The site on this DUF1643 domain-containing protein from Acaryochloris posed a mixed chemical problem. Built largely from loops, it set nonpolar and aromatic side chains (Pro50, Leu151, Tyr152) among small polar ones (Thr42, Thr51, Thr78) and positive charges (Arg54, Arg148, Lys154). A binder had to cover the first group without leaving the others short of polar partners. All structures here were modelled, and every gain, loss or lack of change was estimated by computation, not measured.

Target sequence: MITIGNERSGAAFSPCRTWRYQLWRRWNGTPLIIIIGLNPSTADESYNDPTITRCMGFAQREGYGGLLMLNLFAFRATAPADLKEAQDPIGPENDGVILSKCQNQDRVIVAWGNHGGFCGRDRIISTLLNSSATKVECFGVTQSGCPRHPLYLKKDTPLVQWSG

Starting minibinder: NREEAEEKFFKLLDLATEAFKKEYGSGGSDDDDDDYDEDELEEFGDIMQEFYNEYIRKGKTENVVDDFLEYFKEKDPEKFPKVYKSLVKQLR

Backbone model:
């Protein structure tokens, strides 16, 4: 895993950049809020995509000084079909990163949408998070019971407890 | 410039999301965004992110609204006519 960028803006990738394990943005010295999405798209150490821009807004709303973006799947793809066709959509270091970063966190936000059930991934990560005793929240649930993806949410969408 | 194009994109994303919810919502609620088909909305969100990557990120920023409407029509011709009507109404 290769760290690129600086303390204010960066990402951690596989050497081939196929898997993005972490992405962070920091605008002041307070702790980062962790959001776990589905999988990375095009955001990197320097440039946001629309999802990252939305997540930064939610982090600011909650009074945090930064964002740490993690994902159920570390494989970079814009379309879910490409994710589902990948030979290794999760990435070999992803579980270790999620566990280590979520240890001793007061809050973690999950926001992976309806595709999180692919490979049973949502249940695996939920179990992993429960073992860390972290408080897990979401922006509400879809009709299928999945935590909502942040891209299309209103700015005032409240956080609720995630039990699932 | 790039900053202006991004502002236009996020305004367009919000308006198009609202239009999509209105046209493809599963219930009769006027003000509640919980009554829409979230699989369809997530697919729409994918199209919006693809447009961002192909246009805004690459500096193709001179005609953001027109470029988006043409891109969406190409990517989802079945949903475009209904979403387009709602979008134009809101852009007034």
């Amino acid at each position: 895993m290769i760290t690129i960028g600086n303390e204010r803006s960066g990402a951690a990738f596989s050497p081939c950049r196929t898997w993005r394990y972490q992405l962070w943005r920091r605008w002041n010295g307070t702790p980062l809020i962790i959001i776990i999405g589905l999988n990375p798209s095009t955001a990197d150490e320097s440039y946001n995509d629309p999802t990252i821009t939305r997540c930064m807004g939610f982090a600011q709303r909650e009074g945090y000084g930064g964002l740490l973006m993690l994902n159920l799947f570390a494989f970079r793809a814009t379309a879910p079909a490409d994710l589902k066709e990948a030979q290794d959509p999760i990435g070999p270091e992803n579980d270790g990163v999620i566990l280590s970063k979520c240890q001793n966190q007061d809050r973690v936000i999950v926001a992976w949408g309806n595709h999180g059930g692919f490979c049973g991934r949502d249940r695996i990560i939920s179990t992993l998070l429960n073992s860390s005793a972290t408080k897990v929240e979401c922006f509400g649930v879809t009709q299928s019971g999945c935590p909502r993806h942040p891209l299309y949410l209103k700015k005032d969408t409240p956080l609720v407890q995630w039990s699932g | 410039n790039r900053e202006e194009a991004e502002e236009k994109f996020f305004k367009l994303l919000d308006l198009a999301t609202e239009a999509f919810k209105k046209e493809y919502g599963s219930g009769g609620s006027d003000d509640d965004d919980d009554d829409y088909d979230e699989d369809e909305l997530e697919e729409f969100g994918d199209i919006m992110q693809e447009f961002y990557n192909e246009y805004i990120r690459k500096g193709k920023t001179e005609n953001v609204v027109d470029d988006f409407l043409e891109y969406f029509k190409e990517k989802d011709p079945e949903k475009f006519p209904k979403v387009y009507k709602s979008l134009v109404k809101q852009l007034r």

The 92-residue binder faced the site with its first two helices and the acidic loop between them. On helix 1, its Phe9 and Phe10 lay against target Pro50, and its Asp14 paired with target Arg54. Helix 2 stretched from target Arg148 to target Thr42. Each mutant was built on the current lead, initially this design, and compared with it. Edits always refer to the binder.

## Mutant 1

E38K/D39R/E42K/Q49N gave a far poorer predicted binder. In the current lead, Glu38 formed a salt bridge with target Arg148, Asp39 and Glu42 hydrogen-bonded to target Asn114, and Gln49 to target Thr51. The mutant could not be placed reliably, so its contacts were unknown. Turning three acids into bases near an arginine plausibly caused repulsion, though the shortening at position 49 may also have mattered.

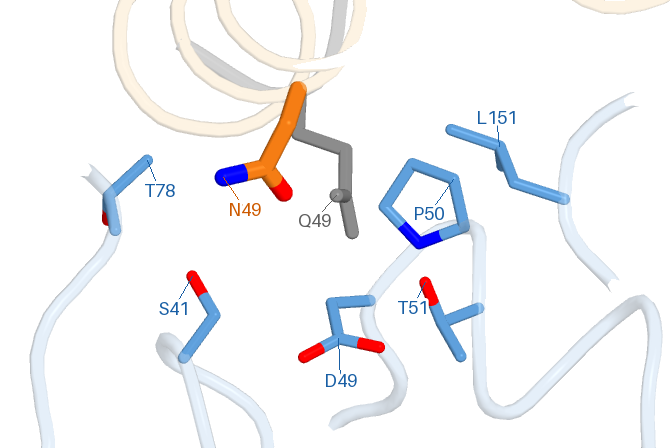
Q49N, with the mutant laid onto the earlier design's pose, near target Pro50, Thr51 and Leu151 (old side chain gray, new one orange, target residues blue). The close-ups each come from a single predicted structure, whose polar contacts are dashed; the text follows the consensus of the predictions, so the two can differ.

## Mutant 2

F10D/E38Q was computed to be strongly unfavorable. On helix 1, Asp10 formed salt bridges with target Arg54 and Lys155, but Phe10's cover over target Pro50 and Thr53 was gone. Neutral Gln38 touched target Asn114 and Thr142 without pairing with Arg148. The new ion pairs apparently could not make up for what was lost.

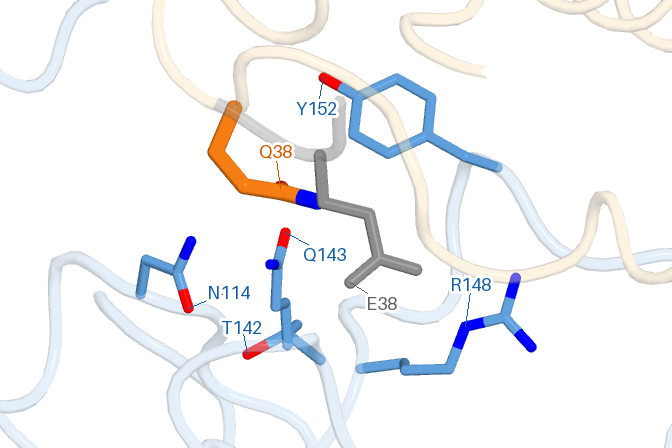
E38Q beside target Asn114, Thr142 and Arg148.

## Mutant 3

Y36I/L41Y/E42R/E50W was predicted to be very harmful. Tyr41 lay against target Tyr152 as leucine had, Trp50 bonded to the backbone of target Thr78, and Ile36 in the loop made little contact. Arg42 gave up glutamate's hydrogen bond to target Asn114 and leaned on target Pro80. The binder's Glu38, though unedited, lost its salt bridge to target Arg148, one possible cause among several.

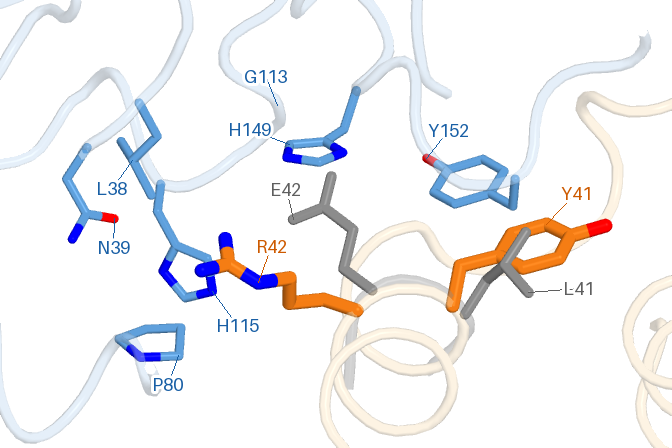
E42R and L41Y near target Pro80, His115 and Tyr152.

## Mutant 4

E38D/L41M, at the start of helix 2, made a better predicted binder and became the current lead. The shorter Asp38 kept the salt bridge to target Arg148 and added a hydrogen bond to target Tyr152, while Met41 took over leucine's contact with that ring. The binder's Tyr36 also settled against both target residues and bonded through its backbone to target Gln143. The pair seemed to tighten this whole corner, although neither edit was tested alone.

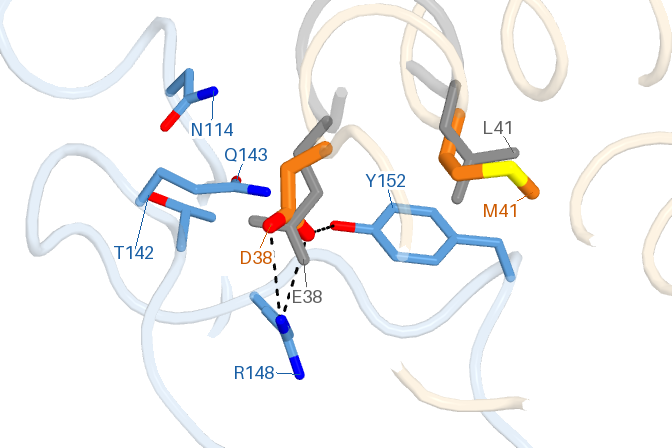
E38D and L41M facing target Thr142, Arg148 and Tyr152.

## Mutant 5

With K21I/N53H, the binder was predicted to be poorer. Lys21 on helix 1 had only grazed the target, and Ile21 made no lasting contact. On helix 2, Asn53 had hydrogen-bonded to target Ser41, Thr42 and Thr78, whereas His53 merely rested against the threonines. A small amide probably fitted this hydroxyl-rich patch better than a ring did.

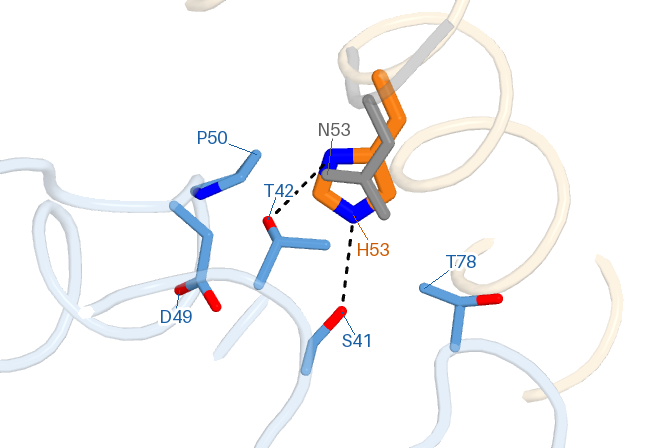
N53H among target Ser41, Thr42 and Thr78.

## Mutant 6

R2E/Q49L/R57K/V64A was computed to be unfavorable. Positions 2 and 64 had little or no contact with the target. Leu49 stayed against target Pro50 and Leu151 but could not hydrogen-bond to Thr51. Arg57 had bonded to the backbone of target Thr42 and paired with target Asp44; Lys57 did neither, and the binder's Asn53 loosened too. Arginine's longer reach and broad guanidinium group may have been holding this end of helix 2 down.

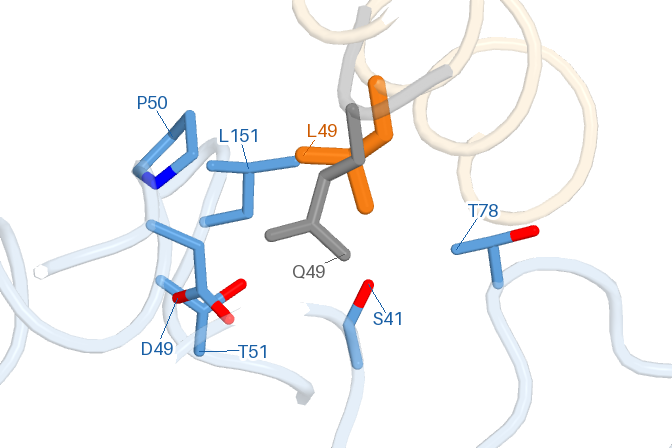
Q49L near target Pro50, Thr51 and Leu151.

## Mutant 7

Q49L/Y52W was predicted to be harmless but no help, and was not kept. Tyr52 had touched target Pro50, and the larger Trp52 also reached target Tyr47, adding packing and a hydrogen bond. Meanwhile Leu49 forfeited the bonds to target Thr51, and the binder's Asp38 lost its bond to target Tyr152. Gains and losses may have cancelled.

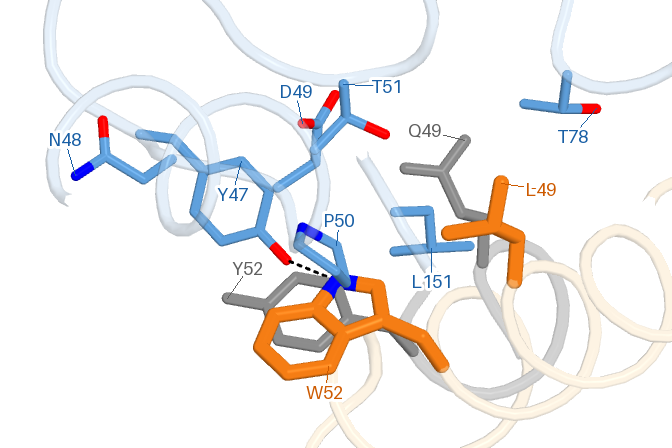
Q49L and Y52W around target Tyr47, Pro50 and Thr51.

## Mutant 8

L13E/E50V produced a much poorer predicted binder. Leu13 on helix 1 had lightly brushed target Arg54 and Leu151, and Glu50 on helix 2 had skimmed target Thr78 and Ala79. No dependable bound arrangement emerged for the mutant. Such faint contacts did not explain so large a drop, though a charge at position 13 may have been costly beside the target's leucine or within the binder's own fold.

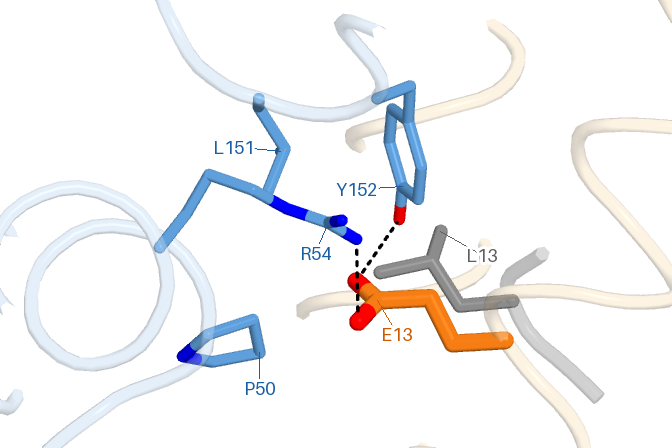
L13E near target Pro50, Arg54 and Leu151.

## Mutant 9

The computed effect of N53D/Q90E was neutral, so the current lead stood. Asp53 retained asparagine's hydrogen bonds to target Thr42 and Thr78, though not to Ser41, and position 90 on helix 4 stayed clear of the target. Aspartate has nearly the shape of asparagine and accepts hydrogen bonds from hydroxyls, which probably let it substitute where histidine had not.

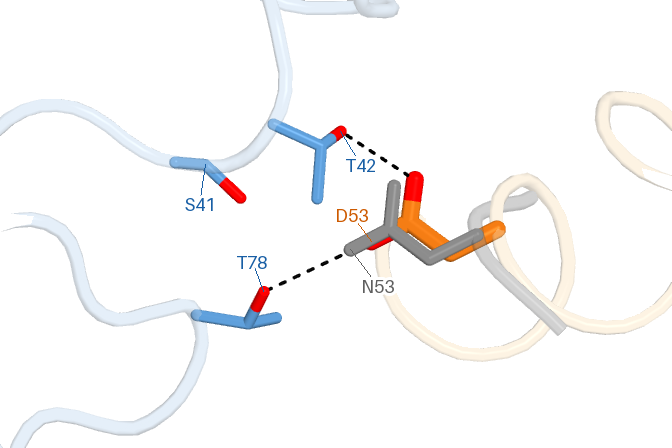
N53D among target Ser41, Thr42 and Thr78.

## Mutant 10

L13I/Y36A was predicted to do severe harm. Ile13 made contact with target Leu151, but Ala36 lost tyrosine's packing against target Arg148 and Tyr152 and the backbone bond to Gln143. A new salt bridge between binder Glu18 and target Lys154 did not rescue the design. Removing the ring that steadied the loop was the more visible loss, but a branched residue at 13 could also have strained helix 1.

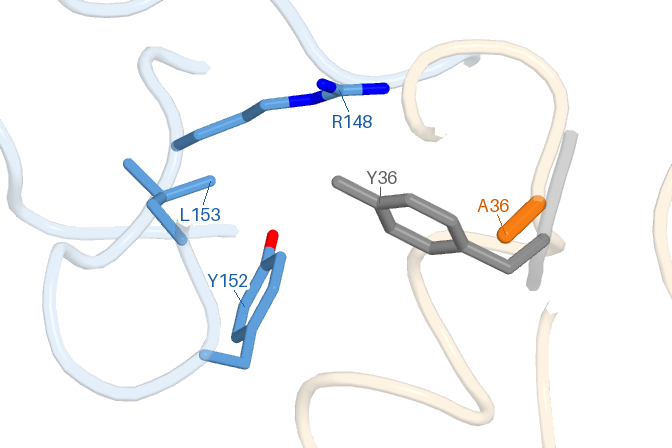
Y36A beside target Arg148 and Tyr152.

## Mutant 11

R2E/T17V/E42Y/G45V was computed to be favorable and was carried forward. Gly45 in helix 2 had scarcely reached target Leu151, whereas Val45 pressed against both Leu151 and Tyr152. Val17 kept threonine's contact with target Tyr152, now without a hydroxyl. Tyr42 traded the bond to target Asn114 for contact with target His149, and Glu2 stayed off the interface. Fuller nonpolar cover of the leucine and tyrosine was a likely source of the gain.

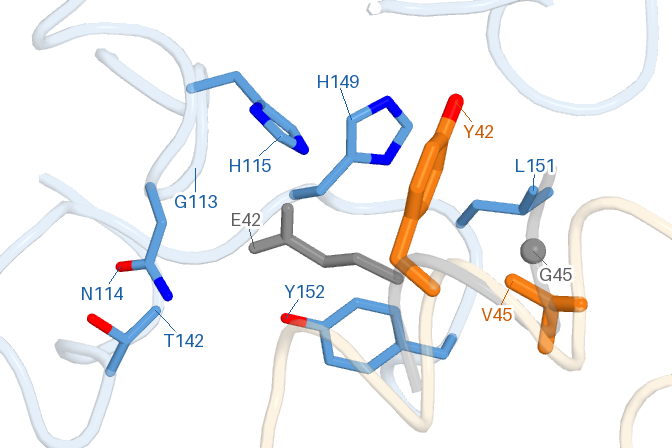
E42Y and G45V near target His149, Leu151 and Tyr152.

## Mutant 12

D46V/Y52W yielded a better predicted binder, which took over as the current lead. Asp46 had only skirted target Thr78, while Val46 met target Ala79, a natural partner for a small nonpolar side chain. Trp52 again extended from target Pro50 to Tyr47. The binder's Asn53 regained its bond to target Thr78, although its Arg57 lost those to target Thr42. Since Y52W had brought no net gain alongside Q49L, the benefit could have come from Val46 or from the combination.

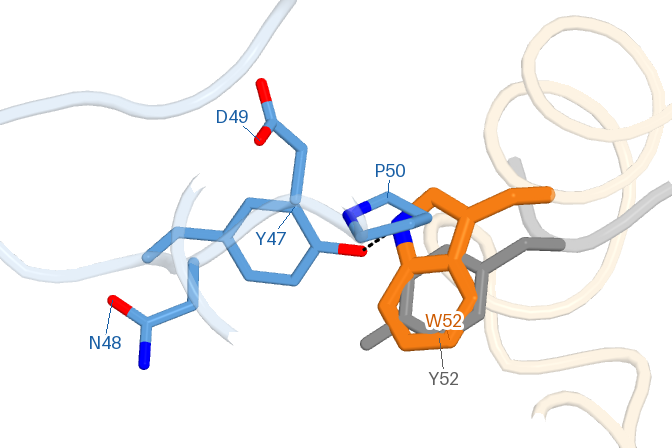
Y52W against target Tyr47 and Pro50.

## Mutant 13

Q49L/R92Q left predicted binding about the same and was set aside. Leu49 lost glutamine's hydrogen bond to target Thr51, kept the contacts with target Thr78 and Leu151, and added one with target Pro50. The binder's terminal residue 92 did not engage the target in either form. Extra nonpolar contact appeared to offset the missing bond.

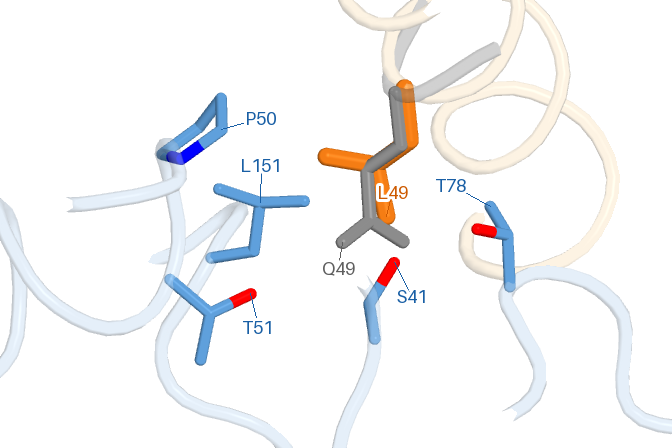
Q49L between target Pro50, Thr78 and Leu151.

## Mutant 14

Q49L/S86A was computed to be neither favorable nor unfavorable, and the current lead remained. Position 86 on helix 4 lay outside the interface, and Leu49 once more exchanged the bond to target Thr51 for contact with target Pro50. This tolerance suggested that mutant 6 had suffered from another of its edits, most plausibly R57K.

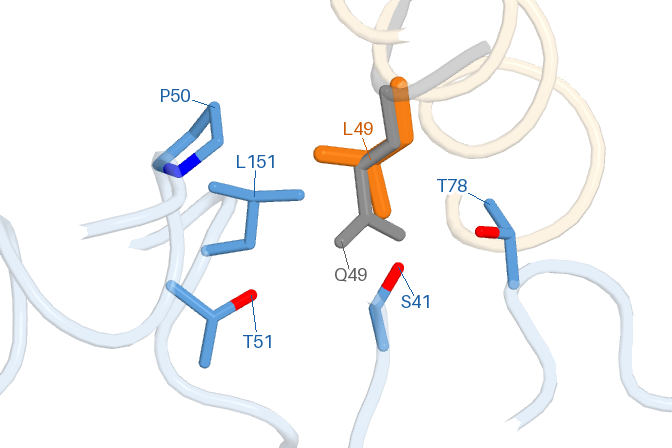
Q49L with target Pro50, Thr51 and Leu151.

## Mutant 15

D38E/Y42E/V45G/V46D, which restored four starting residues on helix 2, was predicted to be harmful. Glu38 made neither the salt bridge to target Arg148 nor the bond to target Tyr152. Glu42 bonded to target His115 in place of tyrosine's broad packing. Gly45 and Asp46 largely withdrew from target Leu151, Tyr152 and Ala79. The result supported the replaced residues as a group without singling one out.

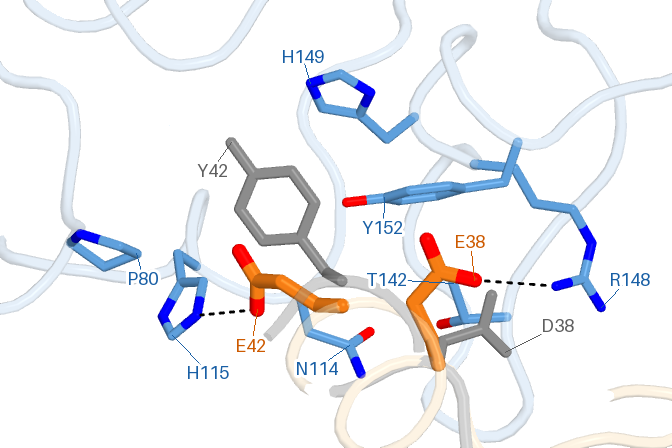
D38E and Y42E near target His115, Arg148 and Tyr152.

## Mutant 16

A poorer predicted binder came from W52D/N53Y. Asp52 still hydrogen-bonded to target Tyr47 and touched Pro50, but no longer lay against the tyrosine ring. Tyr53 covered target Thr42 and Tyr47 at the expense of the bonds to Thr42 and Thr78. As with histidine, a ring at 53 went with lost hydrogen bonds, though shrinking residue 52 may have shared the blame.

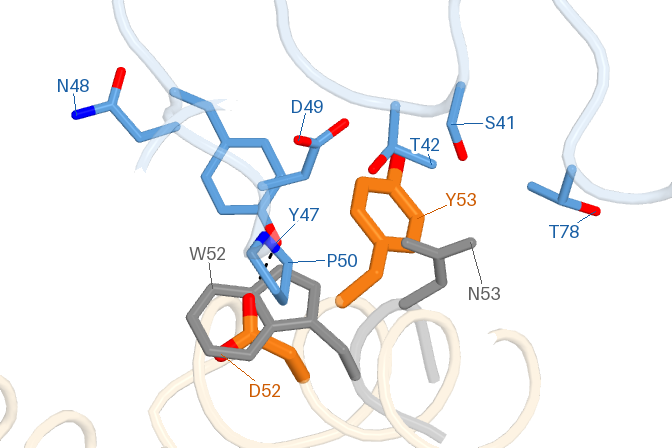
W52D and N53Y near target Thr42, Tyr47, Pro50 and Thr78.

## Mutant 17

Y42E/K85D was predicted to be harmless, with no gain to carry forward. Tyr42 had lain across target Pro80, His115, His149 and Tyr152; Glu42 instead touched target Gly113 and bonded to the backbone of Asn114. Position 85 on helix 4 made no contact. Position 42 thus seemed to have two workable modes, which pointed to the other reversions as the cost in mutant 15.

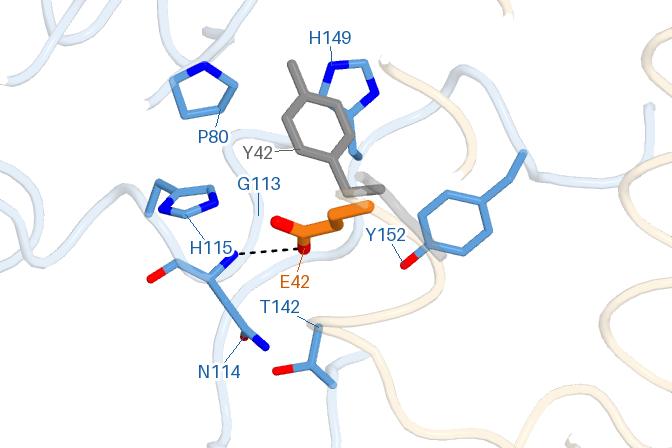
Y42E near target Gly113, Asn114, His115 and His149.

## Mutant 18

D31E/Q49L made no appreciable computed difference and was not adopted. Residue 31 in the acidic loop stayed away from the target. Leu49 again sat among target Pro50, Thr78 and Leu151 without glutamine's bond to Thr51, apparently an even trade.

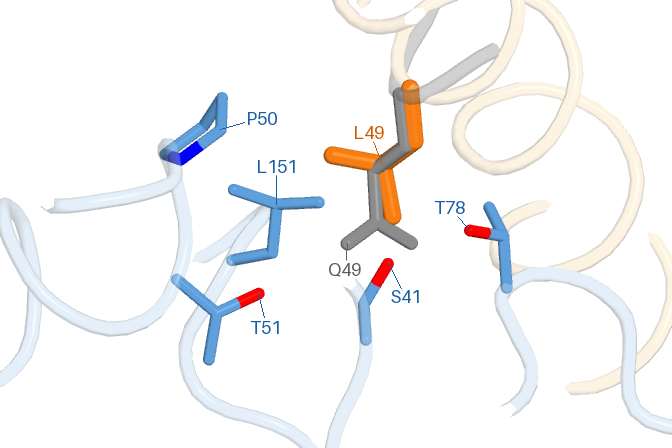
Q49L amid target Pro50, Thr51, Thr78 and Leu151.

## The final design and what the site favors

Mutant 12 was the best design overall, a far better predicted binder than the start, with a confidently modelled interface. It carried R2E/T17V/E38D/L41M/E42Y/G45V/D46V/Y52W.

Final sequence: NEEEAEEKFFKLLDLAVEAFKKEYGSGGSDDDDDDYDDDEMYEFVVIMQEFWNEYIRKGKTENVVDDFLEYFKEKDPEKFPKVYKSLVKQLR

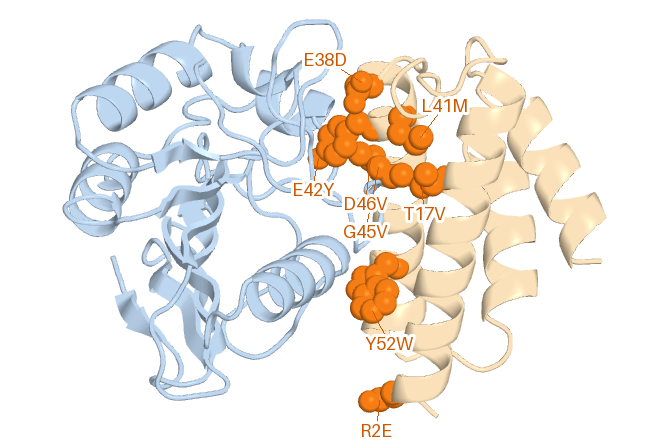
The whole final complex, with the target pale blue, the binder pale orange and the side chains that differ from the start as orange spheres.

The predictions favored nonpolar cover across the middle of the site. Binder Val17, Tyr36, Met41 and Val45 surrounded target Tyr152, and binder Leu13 and Val45 met target Leu151. Binder Val46 touched target Ala79, while the aromatic residues at binder positions 9, 10 and 52 covered target Pro50, with Trp52 reaching target Tyr47.

Around that core, the predictions favored an acid at binder position 38, preferably aspartate, for target Arg148; asparagine or aspartate at 53 for target Thr42 and Thr78; and arginine at 57. Binder Asp14 paired with target Arg54 at both start and finish but was never varied. Position 49 accepted glutamine or leucine, and position 42 tyrosine or glutamate.

Most edits were tested in groups, so the cautions remain inferences. The predictions argued against positive charge at binder positions 38, 39 and 42, acids in place of Phe10 or Leu13, removing the ring at 36, and placing a ring at 53.